A nanobody against a bacterial RelE-like nuclease domain

The target was a bacterial protein containing a Phage-Barnase-EndoU-ColicinE5/D-RelE like nuclease 3 domain, and the binder was a 117-residue nanobody.

Target sequence: MAGYYDEILGIVEYPNHVIKGYEGALIALGKAEKERFIAVVYKEINGDDGFIITAYFTSKVKLEREVILWQRQE

Starting nanobody: QVQLQESGGGLVQPGGSLRLSCAASGFTISTYNLRWYRQAPGEEREFVAFIMRFFGGTNYADSVKGRFTISRDNGKNTLYLQMNSLKPEDTAVYFCVASTFTSGSSWGQGTQVTVSS

Structure prediction before any mutation:
Amino acid sequence: MAGYYDEILGIVEYPNHVIKGYEGALIALGKAEKERFIAVVYKEINGDDGFIITAYFTSKVKLEREVILWQRQE
Amino acid sequence: QVQLQESGGGLVQPGGSLRLSCAASGFTISTYNLRWYRQAPGEEREFVAFIMRFFGGTNYADSVKGRFTISRDNGKNTLYLQMNSLKPEDTAVYFCVASTFTSGSSWGQGTQVTVSS
Repeated sequence: MAGYYDEILGIVEYPNHVIKGYEGALIALGKAEKERFIAVVYKEINGDDGFIITAYFTSKVKLEREVILWQRQE
Repeated sequence: QVQLQESGGGLVQPGGSLRLSCAASGFTISTYNLRWYRQAPGEEREFVAFIMRFFGGTNYADSVKGRFTISRDNGKNTLYLQMNSLKPEDTAVYFCVASTFTSGSSWGQGTQVTVSS
């Protein structure tokens, strides 16, 4: 994900979807080319505390099989 | 540009109610953590209420629990503070604040609430 810092930050701020991750983590999904997502795994404890754990491209997310906590209204 | 504008302040008698509004522009309100703060003359700003981005968990200062309710209307892109059973001690300028852990805080200009006989 080198060279994607601004894109990762943009996804955490305004994702297409937020889904439940493991052990209290959240996954912000941003749409990418070729029907992939950029997945940003993060934790947010309160409004000012949080951190990004990892980010990666994936085509393996099946939204109908995920716990969707929030999604963009279009 | 994250912009916030409070309204709904005014003069009210003790025991009365007011609803403050905070209209948001330049961002989608449900994607930001939102707070109300207040500041009385000569005092530090004081936390009042919080609603977490996305799924909306809430938290309140002890001094307002049971009397104030924070809420948002995502369709109107607006944050609210319903204030019931107002006391003279609630007199302050009320500010709405938006933030995420990856961005700094953006503050509104404030709306005056005065609770007096």

The target's site combined helical residues (Leu9, Val12, Glu13), an acidic stretch of strand and loop (Glu44 to Asp49) with neighbouring Tyr42, Gly50, Phe51 and Ile52, and a hydrophobic patch (Pro15, Val18, Leu26, Leu69, Trp70). All structures and outcomes here were computed predictions, and none was measured in a laboratory. Each round applied swaps to the parent, the best nanobody so far. Numbering is sequential along each chain and follows no antibody scheme.

Round 1. Grafting Asn33→Ser onto the parent was predicted to loosen its grip on the target. In CDR1, Asn33 had hydrogen-bonded to the target's Glu44 and Gly47 backbone. The variant could not be placed reliably, perhaps because serine was too short to bridge those partners.

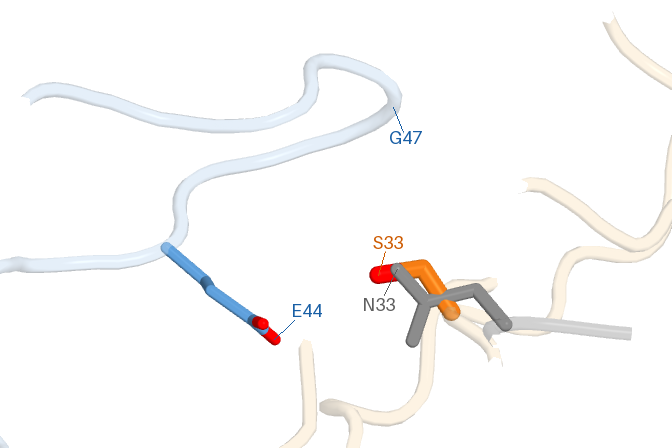
Asn33→Ser beside target Glu44 and Gly47, with the old side chain gray, the new one orange and target residues blue. Only one of the repeated predictions is pictured each time, with dashes for its possible hydrogen bonds; the discussion ignores those that don't recur across predictions.

Round 2. The Ser99→Trp variant showed improved predicted binding. Ser99, in CDR3, had only grazed the target's Gly47 and Asp48. Tryptophan lay against Asp48 and Asp49 and hydrogen-bonded to the Asp48 backbone, suggesting that its broad ring and NH donor suited an underused surface. Binder Asn33 lost its bond to target Gly47, while binder Arg53 and Thr100 gained bonds to target Glu13. Trp99 was carried forward.

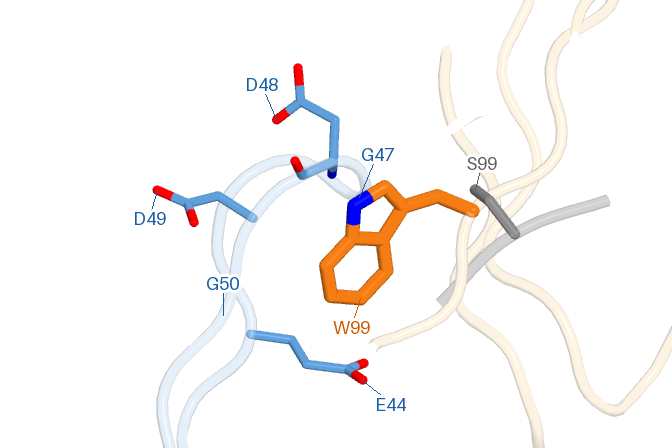
Ser99→Trp near target Gly47, Asp48 and Asp49.

Round 3. Given Phe101→Trp, the variant was expected to bind better than the parent. This CDR3 phenylalanine had nestled among the target's Val12, Tyr42, Glu44, Gly50 and Phe51. Tryptophan kept those contacts, reached Leu9 and Ile52, and hydrogen-bonded to Glu44 and, through its own backbone, to Glu13. A larger ring with a donor probably matched this hydrophobic pocket and its acidic rim. Trp101 was retained.

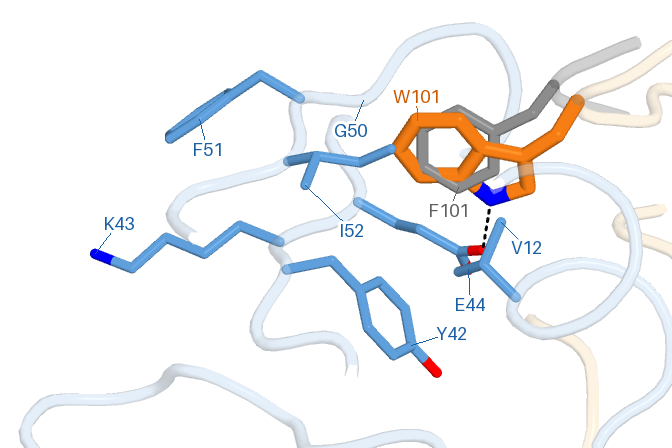
Phe101→Trp among target Val12, Tyr42, Glu44, Phe51 and Ile52.

Round 4. Adding Asn33→Ile/Phe55→Met weakened the modelled grip. Ile33 touched the target's Glu44 and Gly47 but could not supply asparagine's hydrogen bond to Glu44. In CDR2, Met55 kept Phe55's contact with target Leu69 but lost Leu26. Either loss could have been responsible.

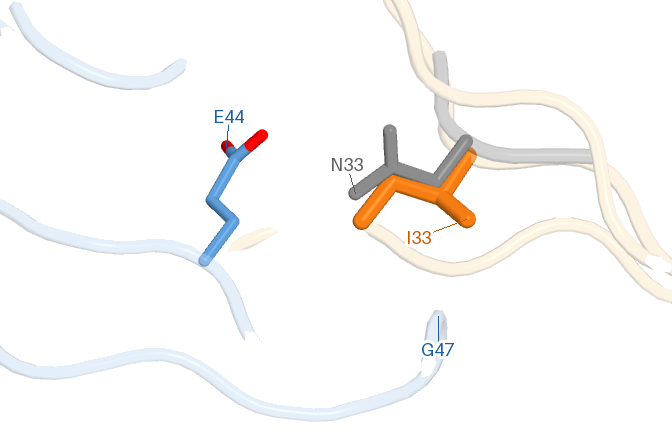
Asn33→Ile beside target Glu44 and Gly47.

Round 5. In the Phe54→Leu/Trp101→Leu variant, predicted binding was severely impaired. The CDR2 residue Phe54 had rested on the target's Pro15, Val18 and Trp70, while Trp101 had filled the pocket by target Tyr42. No dependable complex emerged. Both swaps reduced hydrophobic bulk, and Leu101 also lacked a side-chain donor, but their effects could not be separated.

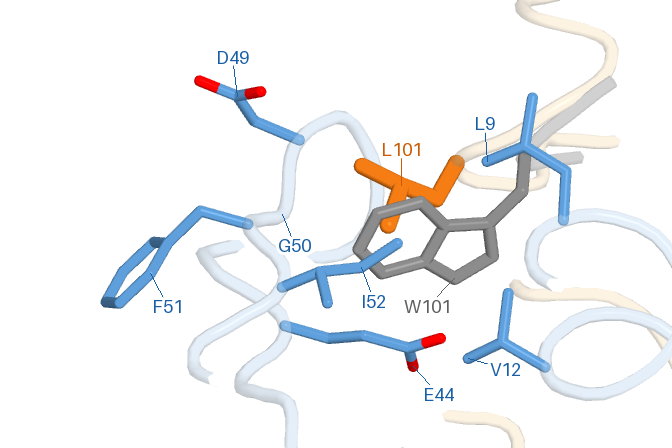
Trp101→Leu, overlaid on the parent's pose, near target Val12, Glu44, Phe51 and Ile52.

Round 6. With Arg53→Lys/Phe54→Leu, the variant was expected to fall far short of the parent. Arg53, in CDR2, had formed a salt bridge with the target's Glu44 and hydrogen bonds to the Val12 and Glu13 backbone. The variant's placement was uncertain. Lysine preserved the charge but lacked arginine's branched array of donors, although the smaller residue at 54 could equally have mattered.

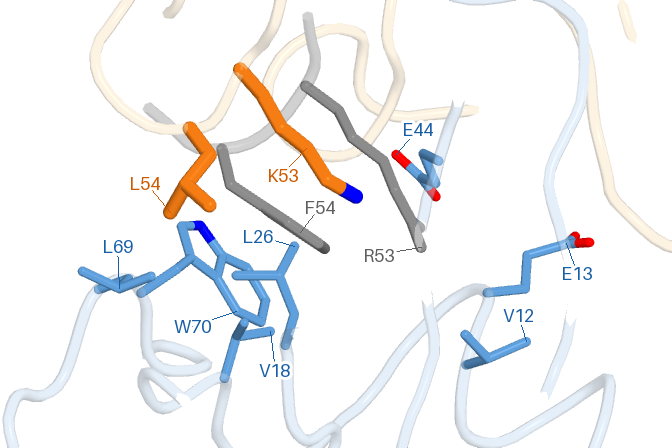
Arg53→Lys/Phe54→Leu, overlaid on the parent's pose, near target Glu13, Val18, Glu44 and Trp70.

Round 7. Grafting Tyr32→Trp/Thr100→Ser onto the parent tightened its predicted grip. Tyr32, in CDR1, had made no consistent contact, and Trp32 only brushed the target's Glu13. In CDR3, Ser100 hydrogen-bonded to Glu13, which Thr100 had simply leaned against in the parent. The smaller side chain may have presented its hydroxyl better, but neither swap was tested alone. Both were carried forward.

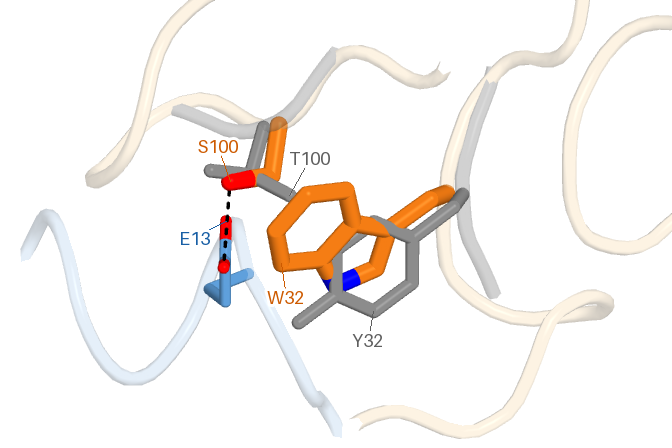
Tyr32→Trp/Thr100→Ser beside target Glu13.

Round 8. Predicted binding of the Phe55→Trp/Trp99→Tyr variant was impaired. Trp55 added the target's Val18 to the existing Leu26 and Leu69 contacts. Tyr99 still touched target Asp48 but lost the bond to its backbone and the contact with Asp49. Those losses may have outweighed the wider coverage at 55, though the pairing left this unresolved.

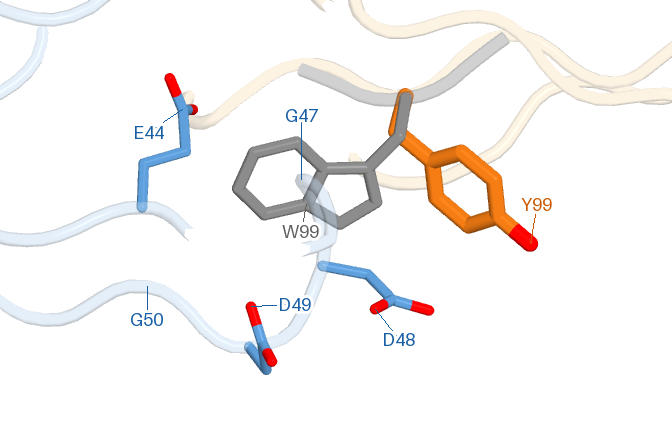
Trp99→Tyr near target Gly47, Asp48 and Asp49.

Round 9. Given Phe54→Leu alone, the variant was expected to bind far more weakly than the parent. Leucine kept none of phenylalanine's steady contacts with the target's Pro15, Val18 and Trp70. The nanobody shifted, and its Phe50 and Met52 lost touch with target Asn46 and Glu44, respectively. In this parent, the aromatic ring apparently helped seat CDR2.

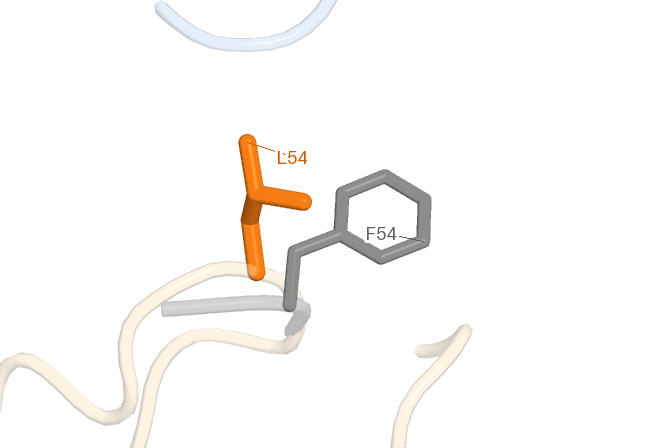
Phe54→Leu, with the parent overlaid on the new pose and no target residue near enough to draw.

Round 10. Introducing Trp99→His loosened the computed grip. Histidine touched the target's Asp49 but lost both the packing and the backbone bond at Asp48. Binder Arg35 and Tyr37 found new bonds to the target backbone nearby, evidently without compensating. The smaller ring probably could not span the surface that tryptophan had covered.

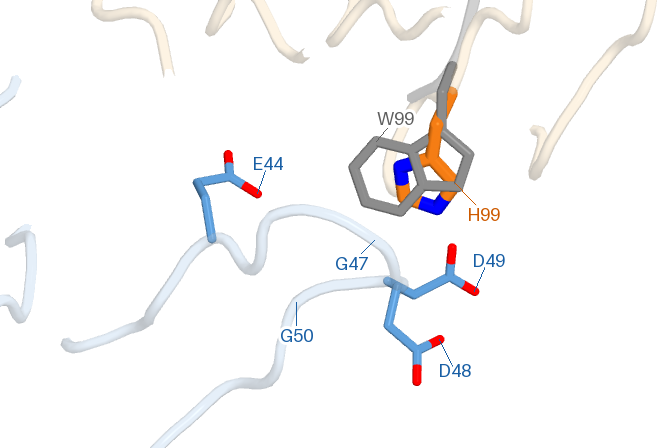
Trp99→His near target Gly47, Asp48 and Asp49.

Round 11. For the Arg53→His/Phe54→Ile variant, modelled binding was greatly impaired. No reliable arrangement with the target was found. Histidine, shorter and mostly neutral, was unlikely to reproduce arginine's salt bridge to target Glu44, and isoleucine replaced the flat ring against target Pro15 and Trp70 with a branched chain. Either change could explain the decline.

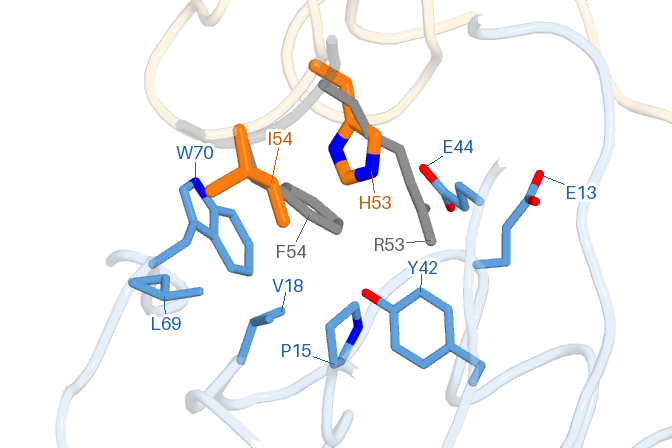
Arg53→His/Phe54→Ile, overlaid on the parent's pose, near target Glu13, Pro15, Glu44 and Trp70.

Round 12. With Trp99→Lys, the variant was expected to fall short of the parent. Lysine formed a salt bridge with the target's Asp48 but gave up the packing on Asp48 and Asp49 and the backbone bond. Although this surface was acidic, complementary charge seemed to be worth less at 99 than tryptophan's fit.

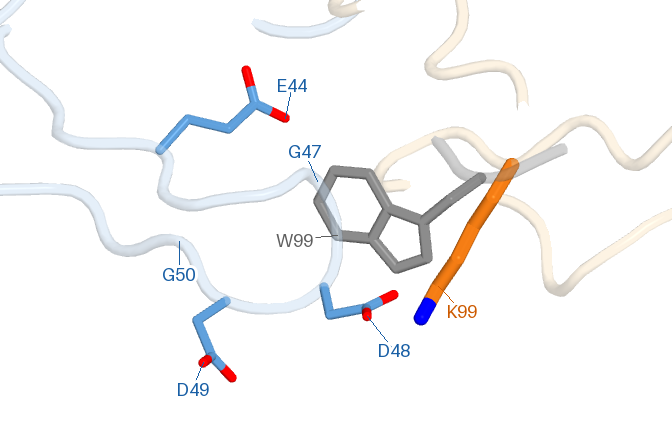
Trp99→Lys near target Gly47, Asp48 and Asp49.

Round 13. Grafting Arg35→Lys/Phe54→Leu onto the parent improved its predicted grip. Lys35, in CDR1, kept arginine's salt bridge to the target's Asp48, touched Gly47 and hydrogen-bonded to the Asn46 backbone. Leu54 now rested on target Pro15 and Trp70 and bonded to Trp70 through its own backbone, while binder Phe55 picked up the vacated contact with target Val18. The same leucine had been very costly in round 9, so Lys35 appeared to permit a seating that accommodated it. Lys35 was never tested alone, and both swaps were carried forward.

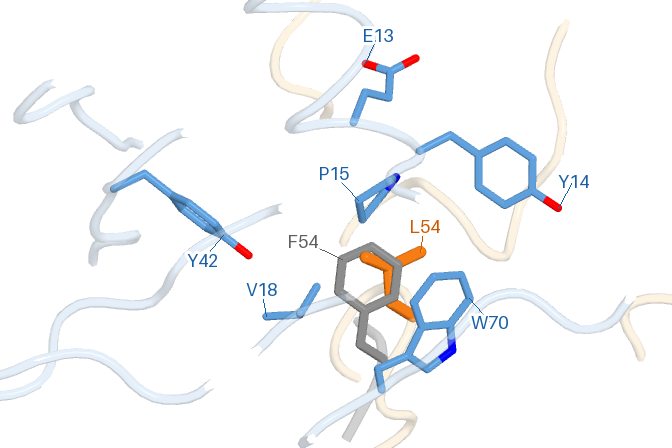
Phe54→Leu near target Pro15, Val18 and Trp70.

Round 14. The Leu54→Asn variant showed sharply impaired predicted binding. Asparagine kept the contacts with the target's Trp70 and added a hydrogen bond to the Glu13 backbone, but lost Pro15. Despite the extra bond, a polar amide was probably a poor cover for this hydrophobic patch.

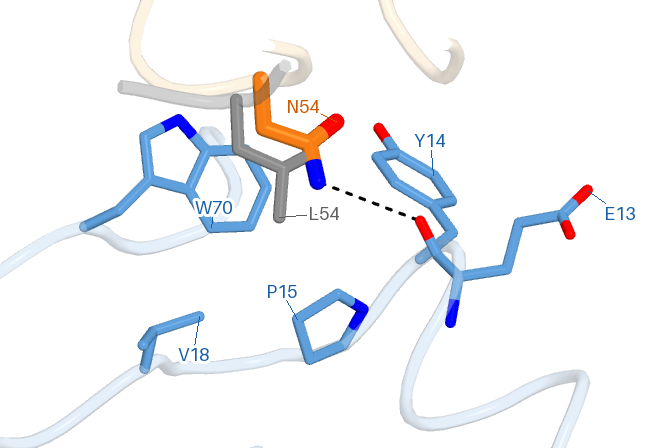
Leu54→Asn near target Glu13, Pro15 and Trp70.

Round 15. Given Arg53→Lys/Trp99→Ser, the variant was expected to bind much more poorly than the parent. It had no trustworthy binding pose. The swaps removed both the arginine linking the target's Val12, Glu13 and Glu44 and the ring covering its Asp48 and Asp49. The serine reversed round 2, but its share of the loss was unknown.

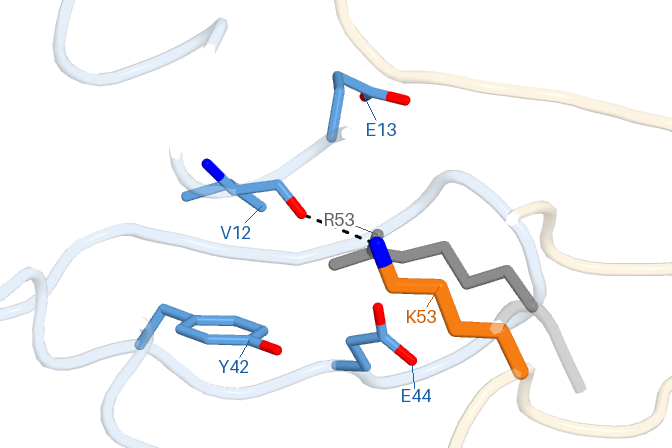
Arg53→Lys near target Val12, Glu13 and Glu44.

Round 16. Introducing Ser100→Trp greatly weakened the modelled grip. Serine had hydrogen-bonded to the target's Glu13, and the variant could not be positioned with confidence. A bulky ring between binder Trp99 and Trp101 may have crowded the target helix or distorted CDR3, besides removing the hydroxyl.

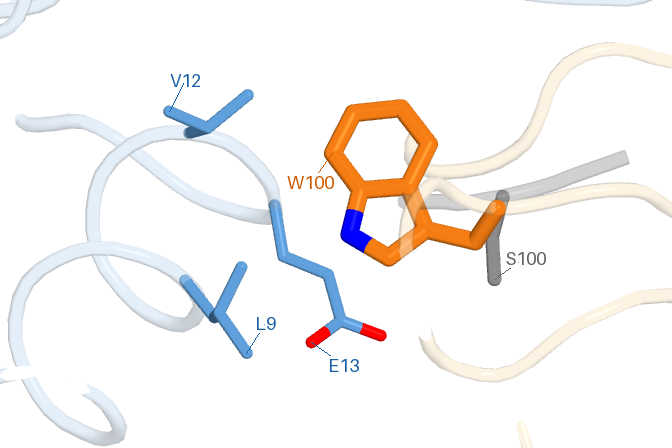
Ser100→Trp near target Leu9, Val12 and Glu13.

Round 17. In the Arg53→Lys/Leu54→Phe variant, computed binding was heavily impaired. Lys53 kept the bonds to the target's Val12 and Glu13 backbone, but its salt bridge went to Glu13 instead of Glu44. Phe54 contacted target Tyr14, Pro15 and Trp70 without leucine's backbone bond to Trp70. Phenylalanine had served earlier parents, which made the lost Glu44 bridge a plausible cause, but the swaps were not separated.

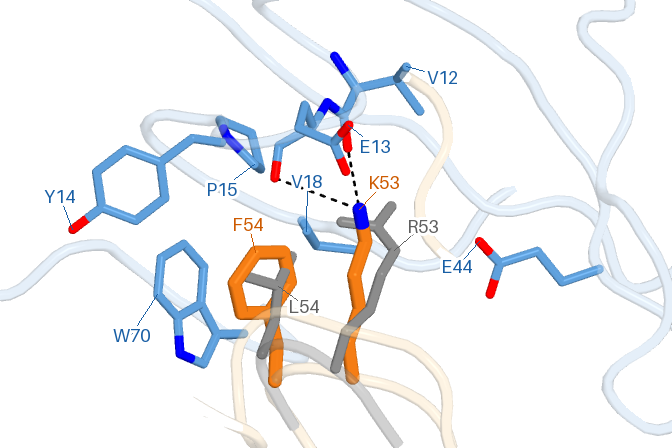
Arg53→Lys/Leu54→Phe near target Glu13, Pro15, Glu44 and Trp70.

Round 18. With Leu54→Val, the variant was expected to fall far below the parent in binding. Leucine had reached the target's Pro15 and Trp70, whereas the valine variant gave no credible pose. Hydrophobicity alone seemed insufficient, perhaps because valine was shorter and branched closer to the backbone.

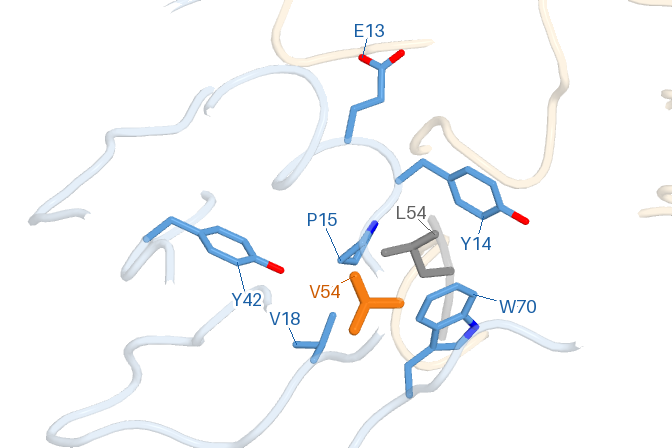
Leu54→Val, overlaid on the parent's pose, near target Pro15, Val18 and Trp70.

Round 19. Grafting Trp99→Phe onto the parent markedly loosened its predicted grip. Phenylalanine touched the target's Asp49 but lost Asp48, having no donor for that residue's backbone. Binder Asn33 also lost its hold on target Gly47. As with histidine and tyrosine, a single ring did not appear to replace tryptophan's combination of breadth and hydrogen bonding.

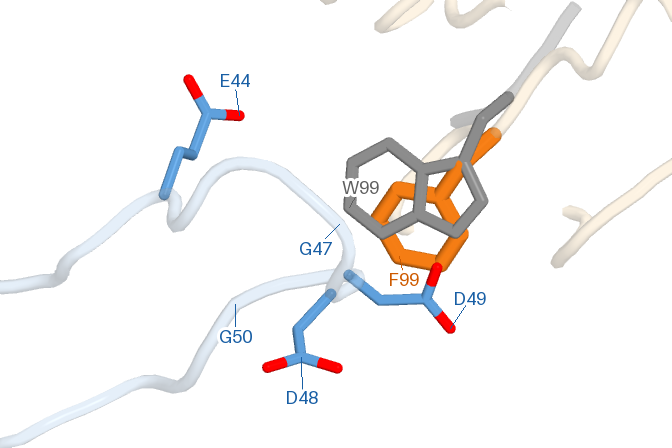
Trp99→Phe near target Gly47, Asp48 and Asp49.

The best design was that of round 13, carrying Tyr32→Trp/Arg35→Lys/Phe54→Leu/Ser99→Trp/Thr100→Ser/Phe101→Trp. Its interface was modelled with confidence, and its predicted binding was far better than that of the starting nanobody.

Final nanobody: QVQLQESGGGLVQPGGSLRLSCAASGFTISTWNLKWYRQAPGEEREFVAFIMRLFGGTNYADSVKGRFTISRDNGKNTLYLQMNSLKPEDTAVYFCVAWSWTSGSSWGQGTQVTVSS

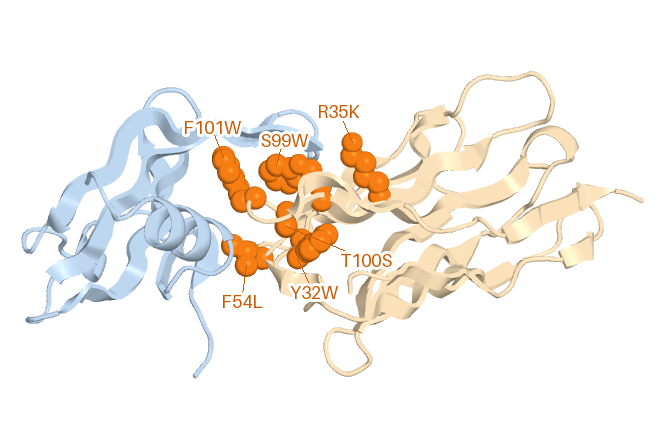
The whole final complex, with the target pale blue, the binder pale orange and side chains that differ from the start shown as orange spheres.

Overall, the predictions favored large rings bearing hydrogen-bond donors in CDR3: Trp99 over the target's Asp48 and Asp49, and Trp101 in the pocket formed by its Val12, Tyr42, Phe51 and Ile52. Between them, binder position 100 suited a small hydroxyl facing target Glu13. The acidic stretch was best met by the binder's Asn33, Lys35 and Arg53, which together engaged target Glu44, Asp48 and the nearby backbone. The target's hydrophobic patch favored sizeable nonpolar residues at binder positions 54 and 55, with Phe55 retained and Leu54 favored only alongside Lys35.

The predictions argued against smaller rings or lysine at binder position 99, tryptophan at 100, serine at 33, and a polar or short side chain at 54. Every variant lacking Arg53 also had far weaker predicted binding, although each carried a second swap. Extra hydrogen bonds or salt bridges did not make up for lost packing at 54 or 99, and the value of a swap could depend on changes elsewhere in the binder.